A minibinder against a cyclic nucleotide-binding domain-containing protein

The starting design was an 87-residue helical minibinder that laid its first two helices against a mostly helical face of its target, a cyclic nucleotide-binding domain-containing protein from Actinomycetota. All structures here were modeled, so every effect on binding is a prediction and not a measurement.

Target sequence: MQHSELLARSELFRGLDPPALRQVEEAARAVSLQRNDVVFAQDDRAEELFVVRSGRIAIAQRSSDGRQTMVALMEREDLFGDMPLFDGRPRSAEARALERSQLVGVPYEPIRAVLAQRPELLWSVVSMLEAPARAGGRGRRVRPPRHPGGAGRPGRCVA

Starting binder: MDEFEKKQVKELKEIIKHFKKLLKKEDNPEDILQIYKNLKRLLRFFYYMLERHPNPDQDVLDYIEKLIDIVDKKADDLKKMIDKGGE

Predicted starting complex, target first:
């Protein structure tokens, strides 16, 4: 599957017309991962987002007490790592491959250039941000362990 | 403002109207908090683009900063209410 077909199915990019999509696609790169490879760590500087072509990516956050909790699972066509695009802040979570995976990485700068040139396309961003948790994250959300004593397992996590 | 800045401000104003409508309809405090977070992300994005524009209109940048501060205060106040209500 070409990068443009995959990107056009993702929530952020499906609102782009063919010229805008081509501009973004030209900067896209393939990323191949083995099981347990780290895509990015929490607090890393962020310059690109990713769309899953195949495989599964776990999103996990470390709390101030050092405990790490899986908060989302990203699968085929899911987009992740996009929040720093908008606010310029470091990665808020770790992303790690749960199995052999293929991603398309898209640098932020071409995306920002397209949106700056054509601000009406920001309505696709608004739609993405307003989508229900499933659609907004595109991945399956994972509930944190329950208290006390961690009696509950993570909700529907199958990592 | 030049034509680029006018176009950006026009879209920003429409987006703010949209978020105001969302806030009027939403009753759930956690969902309202998420709406504030999303609006802040878009405000920061507009600031980022306009700041990088040649000879940027400082009044527009100052206004966006004020909006971000207002949204931050509202989100913080709401977060405190949610935390107290969970006691």
């Amino acid at each position: 599957m070409q990068h443009s077909e995959l990107l056009a199915r993702s929530e952020l990019f499906r609102g782009l017309d063919p010229p805008a999509l081509r501009q973004v696609e030209e900067a896209a790169r393939a990323v191949s991962l083995q099981r347990n490879d780290v895509v990015f760590a929490q607090d890393d500087r962020a310059e690109e987002l990713f769309v899953v072509r195949s495989g599964r990516i776990a999103i996990a956050q470390r709390s101030s007490d050092g405990r790490q909790t899986m908060v989302a699972l990203m699968e085929r066509e899911d987009l992740f790592g996009d929040m720093p695009l908008f606010d310029g802040r470091p990665r808020s979570a770790e992303a790690r491959a749960l199995e052999r995976s293929q991603l398309v990485g898209v640098p932020y700068e071409p995306i920002r250039a397209v949106l700056a040139q054509r601000p009406e396309l920001l309505w696709s961003v608004v739609s993405m941000l307003e989508a229900p948790a499933r659609a907004g994250g595109r991945g399956r959300r994972v509930r944190p362990p329950r208290h006390p004593g961690g009696a509950g397992r993570p909700g529907r996590c199958v990592a | 403002m030049d034509e680029f800045e006018k176009k950006q401000v026009k879209e920003l104003k429409e987006i703010i109207k949209h978020f105001k409508k969302l806030l009027k309809k939403e009753d759930n405090p956690e969902d309202i908090l998420q709406i504030y977070k999303n609006l802040k992300r878009l405000l920061r994005f507009f600031y980022y683009m306009l700041e990088r524009h040649p000879n940027p209109d400082q009044d527009v940048l100052d206004y966006i900063e004020k909006l971000i501060d207002i949204v931050d205060k509202k989100a913080d106040d709401l977060k405190k209410m949610i935390d107290k209500g969970g006691e």

On the binder's first helix, Phe4, Lys7, Gln8 and Glu11 met the target between Ala116 and Glu120, while Ile15, His18, Phe19 and Leu22 covered the target's Trp123, Val126 and Glu130. The second helix ran from Asn38, beside target Leu129, to Met49, beside target Ala116. Each candidate was made from, and compared with, the best design so far, called the incumbent.

Q8I+F45W+F46V left the binder a weaker one in the prediction. Binder Gln8 had hydrogen-bonded to the backbone of target Ala116, which an isoleucine side chain cannot do. Binder Phe45 had rested among the target's Phe86, Arg112, Leu115 and Leu122, with a backbone hydrogen bond to Phe86. The larger tryptophan reached Val125 but lost Phe86 and Leu122, suggesting a poorer fit, although binder Val46 still touched Leu122.

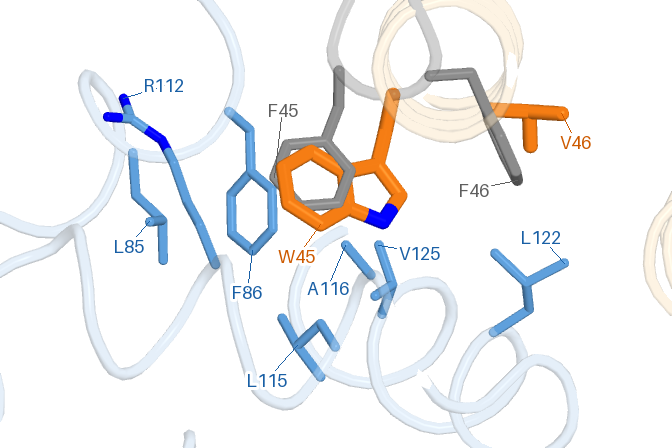
F45W and F46V near target Phe86, Leu115, Leu122 and Val125, with old side chains gray, new ones orange and target residues blue. Only one of the repeated predictions is pictured each time, with dashes for its possible hydrogen bonds; the description keeps to bonds found in a majority of the models.

Introducing E14F+I15V+F46L sharply decreased the predicted affinity, and no reliable placement on the target emerged. Binder Glu14 had only grazed target Trp123, but Ile15 had lain against the target's Trp123 and Val126, and Phe46 against its Leu122. Shrinking both hydrophobic side chains may have left gaps.

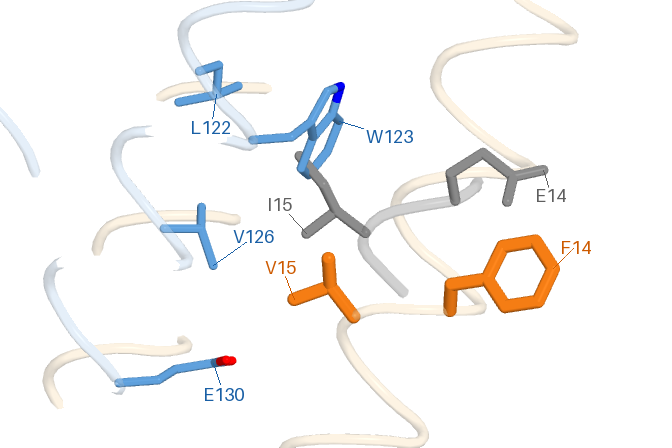
I15V and E14F near target Trp123 and Val126.

It seemed from the model that H18K+F45M left affinity far lower, again with no dependable binding position. Binder His18 had touched target Trp123 and hydrogen-bonded to target Glu130. Both edits traded a flat ring for a flexible chain, which could have loosened either helix's hold.

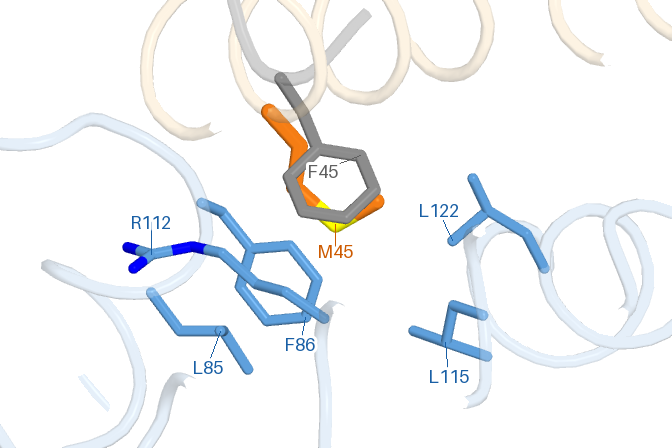
F45M among target Phe86, Arg112, Leu115 and Leu122.

E11S+R52L yielded a binder predicted to grip the target much less firmly than the incumbent. Binder Glu11 had lain against the target's Pro119 and Glu120 and hydrogen-bonded to its Trp123, whereas the small serine scarcely reached Pro119. Binder position 52 had no lasting contact either way. The hydrogen bonds from binder Phe45 and Tyr48 to the target also went, outweighing, perhaps, a new salt bridge from binder Arg41 to target Asp87.

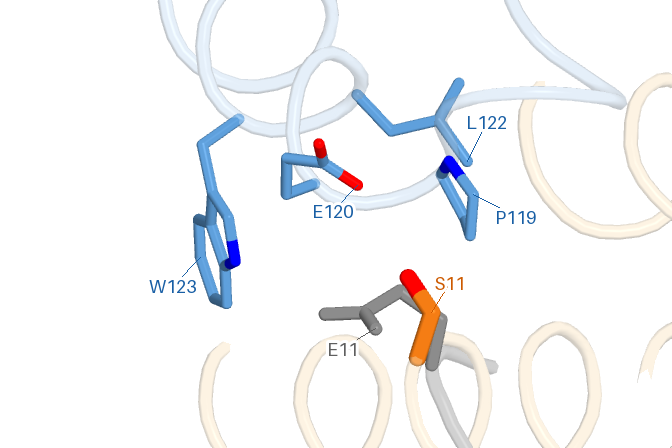
E11S beside target Pro119, Glu120 and Trp123.

I15F+N38Y left a far weaker binder by prediction, one that could not be placed reliably. Binder Asn38 had hydrogen-bonded to the backbone of target Leu129. Tyrosine would struggle to reproduce that short reach, and phenylalanine may have been the wrong shape for the space Ile15 had filled.

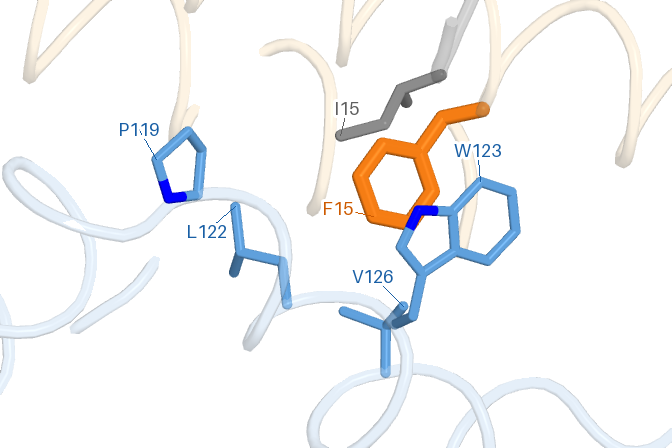
I15F near target Trp123 and Val126.

Introducing K7R+E14D+L42P greatly decreased the computed affinity and left the binding position uncertain. Binder Lys7 had touched target Pro119, and binder Leu42 had touched target Leu129. The first two edits preserved charge, so the likeliest cause was the proline, which lacks the backbone NH needed within a helix.

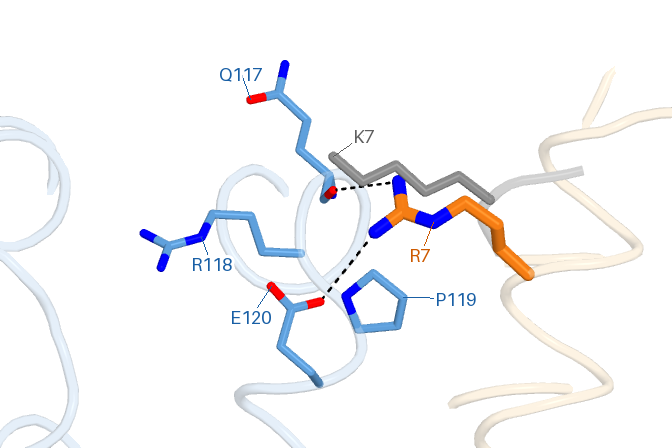
K7R near target Gln117, Pro119 and Glu120.

E11R+N38T appeared to leave predicted affinity much lower, with no trustworthy complex to inspect. Arginine might have complemented target Glu120, but it could not accept a hydrogen bond from target Trp123 as Glu11 had. Threonine may also have fallen short of the target's Leu129 backbone.

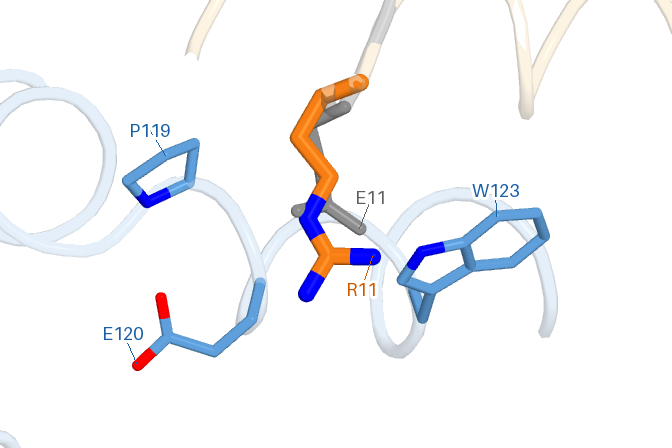
E11R near target Pro119, Glu120 and Trp123, with the variant laid onto the earlier design's pose.

I15L+Y48F+M49R yielded a binder expected to hold the target far less firmly, and its placement was unresolved. The edits reshaped the side chain facing target Trp123, removed the hydroxyl with which binder Tyr48 had bonded to target Arg112, and put a charge where binder Met49 had touched target Ala116. Any of these could have contributed.

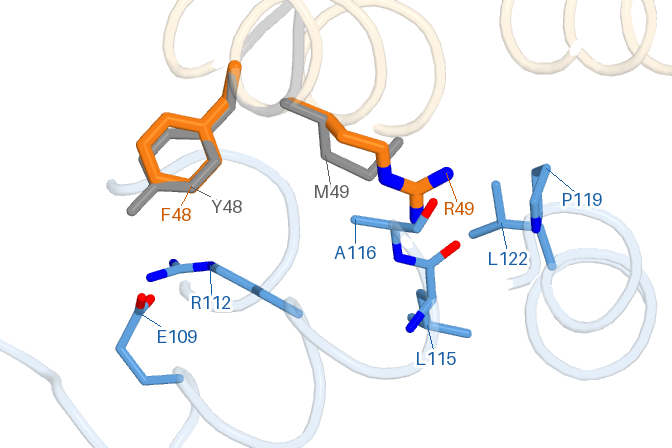
Y48F and M49R near target Glu109, Arg112 and Ala116, with the variant laid onto the earlier design's pose.

E11V+D31K+Q34R left the binder a stronger one in the prediction, and this candidate became the incumbent. Binder Val11 gave up the hydrogen bond to target Trp123 but stayed against Pro119, and binder Lys7 gained a hydrogen bond to the backbone of target Gln117. Compared with serine or arginine, a compact nonpolar side chain plausibly suited the proline ring, and valine also removed an acid from beside target Glu120. Binder positions 31 and 34 made no lasting contact, but their added positive charge may have mattered too.

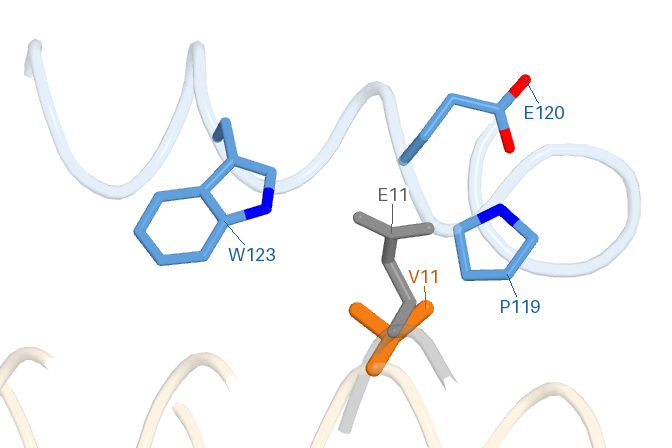
E11V beside target Pro119, Glu120 and Trp123.

Introducing K7R+M49V increased the predicted affinity, and both edits were carried forward. Binder Arg7 only brushed the target's Gln117 and Pro119, losing lysine's hydrogen bond, while Val49 kept the contact with target Ala116. Along the second helix, Arg41 gained a salt bridge to target Asp87, Arg44 a hydrogen bond to that residue's backbone, and Tyr48 one to target Glu109. Binder Phe45 lost its hold on target Phe86, and binder Arg52 a salt bridge to Glu109. The shorter valine may have let the helix resettle, although neither edit was tested alone.

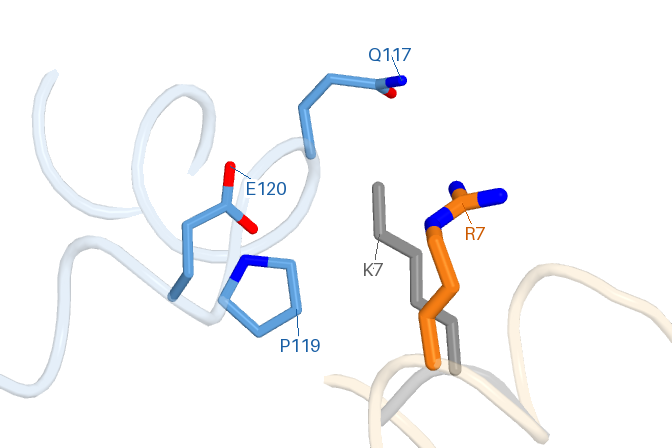
K7R beside target Gln117, Pro119 and Glu120.

It seemed that F4V+G86L left predicted affinity about where it was, so the incumbent stayed. Binder Phe4 had leaned on target Ala116, which valine hardly reached, and binder position 86, in the third helix, had no lasting contact. A hydrogen bond gained by binder Arg7 accompanied one lost by Arg44. The ring at position 4 looked dispensable.

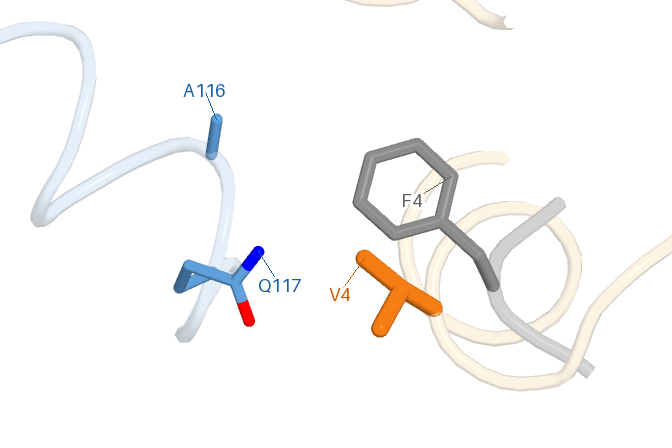
F4V near target Ala116 and Gln117.

K37Q+K40D yielded a binder predicted to grip the target more firmly, and it became the incumbent. Binder Lys40 had sat close to the like-charged Arg89 in a target loop, and aspartate turned that repulsion into a salt bridge. Binder Phe45 regained its contact and backbone bond with target Phe86, while binder Arg44 lost its backbone bond to target Asp87 and came against Arg89. The charge reversal was the natural explanation, though Gln37, without a lasting contact, also removed a nearby positive charge.

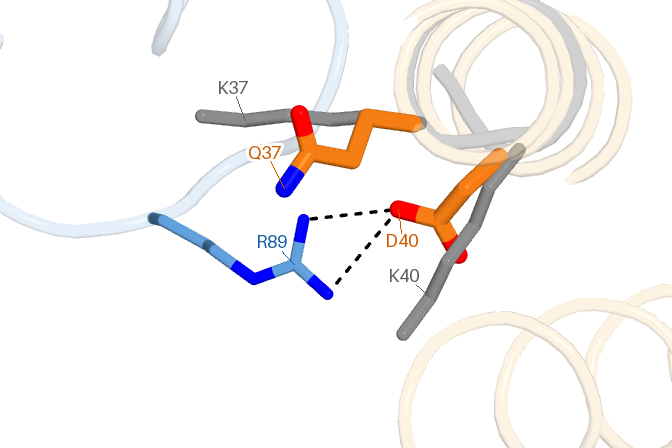
K40D and K37Q near target Arg89.

F19N+E30Y left a binder predicted to be about equally good, and it was not kept. Binder Phe19 had touched target Val126, whereas asparagine made no lasting contact, nor did either residue at binder position 30. Binder Leu42 now reached Val126 and may have made up the loss.

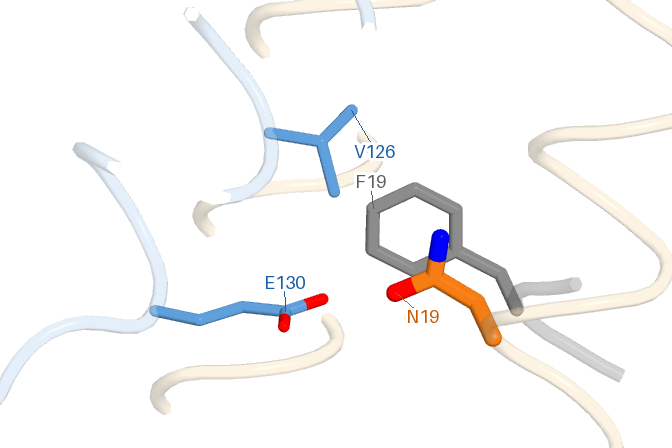
F19N near target Val126 and Glu130.

Introducing F4D+Q8D+F45A steeply decreased the expected affinity, leaving no credible placement. Alanine removed the binder ring that had sat among the target's Phe86, Arg112, Leu115 and Leu122, probably leaving a hollow. The two aspartates also put charge against the nonpolar surface of target Ala116 and Pro119.

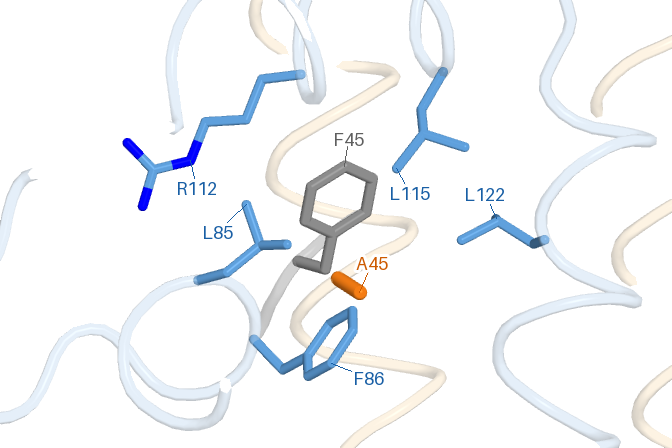
F45A among target Phe86, Arg112, Leu115 and Leu122.

In the model, H18R+L42F seemed to leave affinity far lower. Binder Arg18 kept the contact with target Trp123 and formed a salt bridge with Glu130, and Phe42 spread from target Leu129 onto Val125 and Val126. These apparent gains did not explain the result. Binder Asn38 did lose its hydrogen bond to the Leu129 backbone, so the larger side chains may have disturbed that end of the interface.

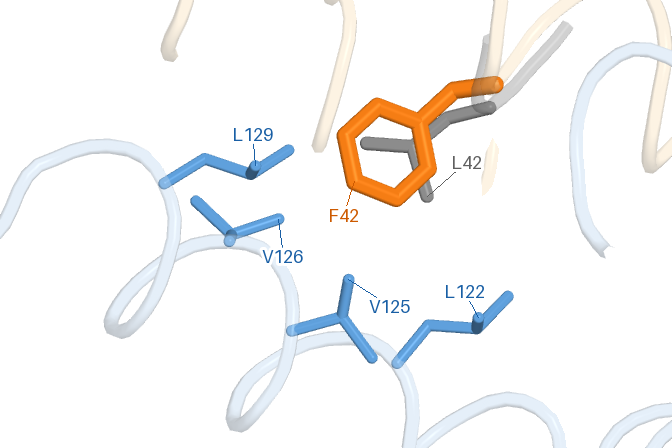
L42F against target Val125, Val126 and Leu129.

I15V+R34Q+L42Y yielded a binder predicted to grip far less firmly than the incumbent, without a settled position on the target. Valine shortened the side chain facing target Trp123 and Val126, while tyrosine brought bulk and a hydroxyl toward target Leu129. R34Q reversed an earlier edit at a position with no lasting contact, so the two hydrophobic sites were the likelier causes.

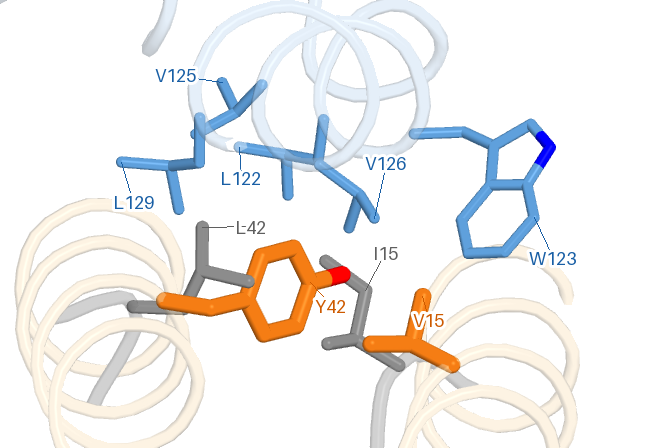
L42Y and I15V near target Trp123, Val126 and Leu129.

F4L+R44P+G86A left the binder weaker in the prediction, and shifted it on the target. Binder Leu4 touched target Gln117 instead of Ala116, and binder Ala86 made no lasting contact. Pro44 kept the contact with target Asp87 but not Arg89. Binder Arg41 lost its salt bridge to Asp87 and Phe19 left target Val126, although Arg7 gained a salt bridge to target Glu120. Proline may well have distorted the second helix.

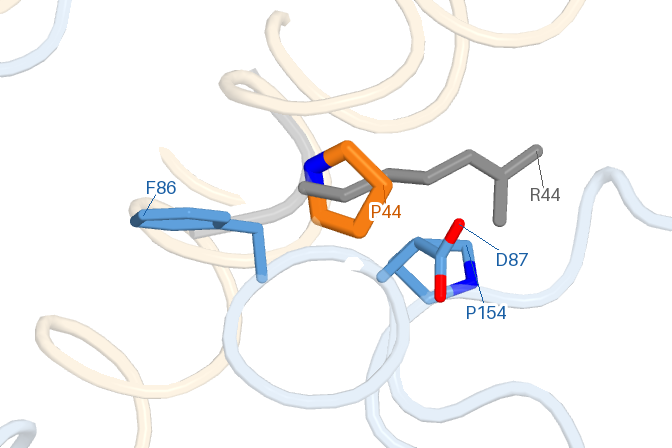
R44P near target Phe86 and Asp87, with the old binder laid onto the new pose.

The best design overall carried K7R+E11V+D31K+Q34R+K37Q+K40D+M49V. It was predicted to bind far better than the starting design, and its interface was modeled with confidence.

Final binder: MDEFEKRQVKVLKEIIKHFKKLLKKEDNPEKILRIYQNLDRLLRFFYYVLERHPNPDQDVLDYIEKLIDIVDKKADDLKKMIDKGGE

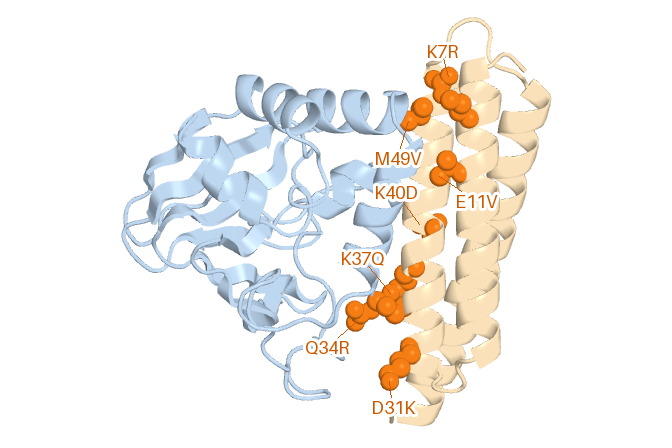
The whole final complex, with the target pale blue, the binder pale orange and side chains that differ from the start as orange spheres.

The predictions favored keeping the binder's hydrophobic center: Phe45 among the target's Phe86, Arg112, Leu115 and Leu122, Phe46 on its Leu122, Ile15 on its Trp123 and Val126, and Leu42 on its Leu129. Every candidate that changed one of these fared worse, although all carried other edits too. The same caution applied to the binder's hydrogen-bonding residues: Gln8 and Asn38 to the target backbone, His18 to target Glu130, and Tyr48 to target Glu109 and Arg112.

Around that center, the predictions favored compact nonpolar side chains at binder positions 11 and 49, facing target Pro119 and Ala116, and complementary charges, with an acid at binder position 40 for target Arg89 and arginine at 41 for target Asp87. Binder positions 4 and 19 tolerated smaller residues. The things to avoid were proline within the second helix, aromatic bulk at position 42, resizing or reshaping the side chains at 15 and 45, and lysine at 40 facing the target's Arg89.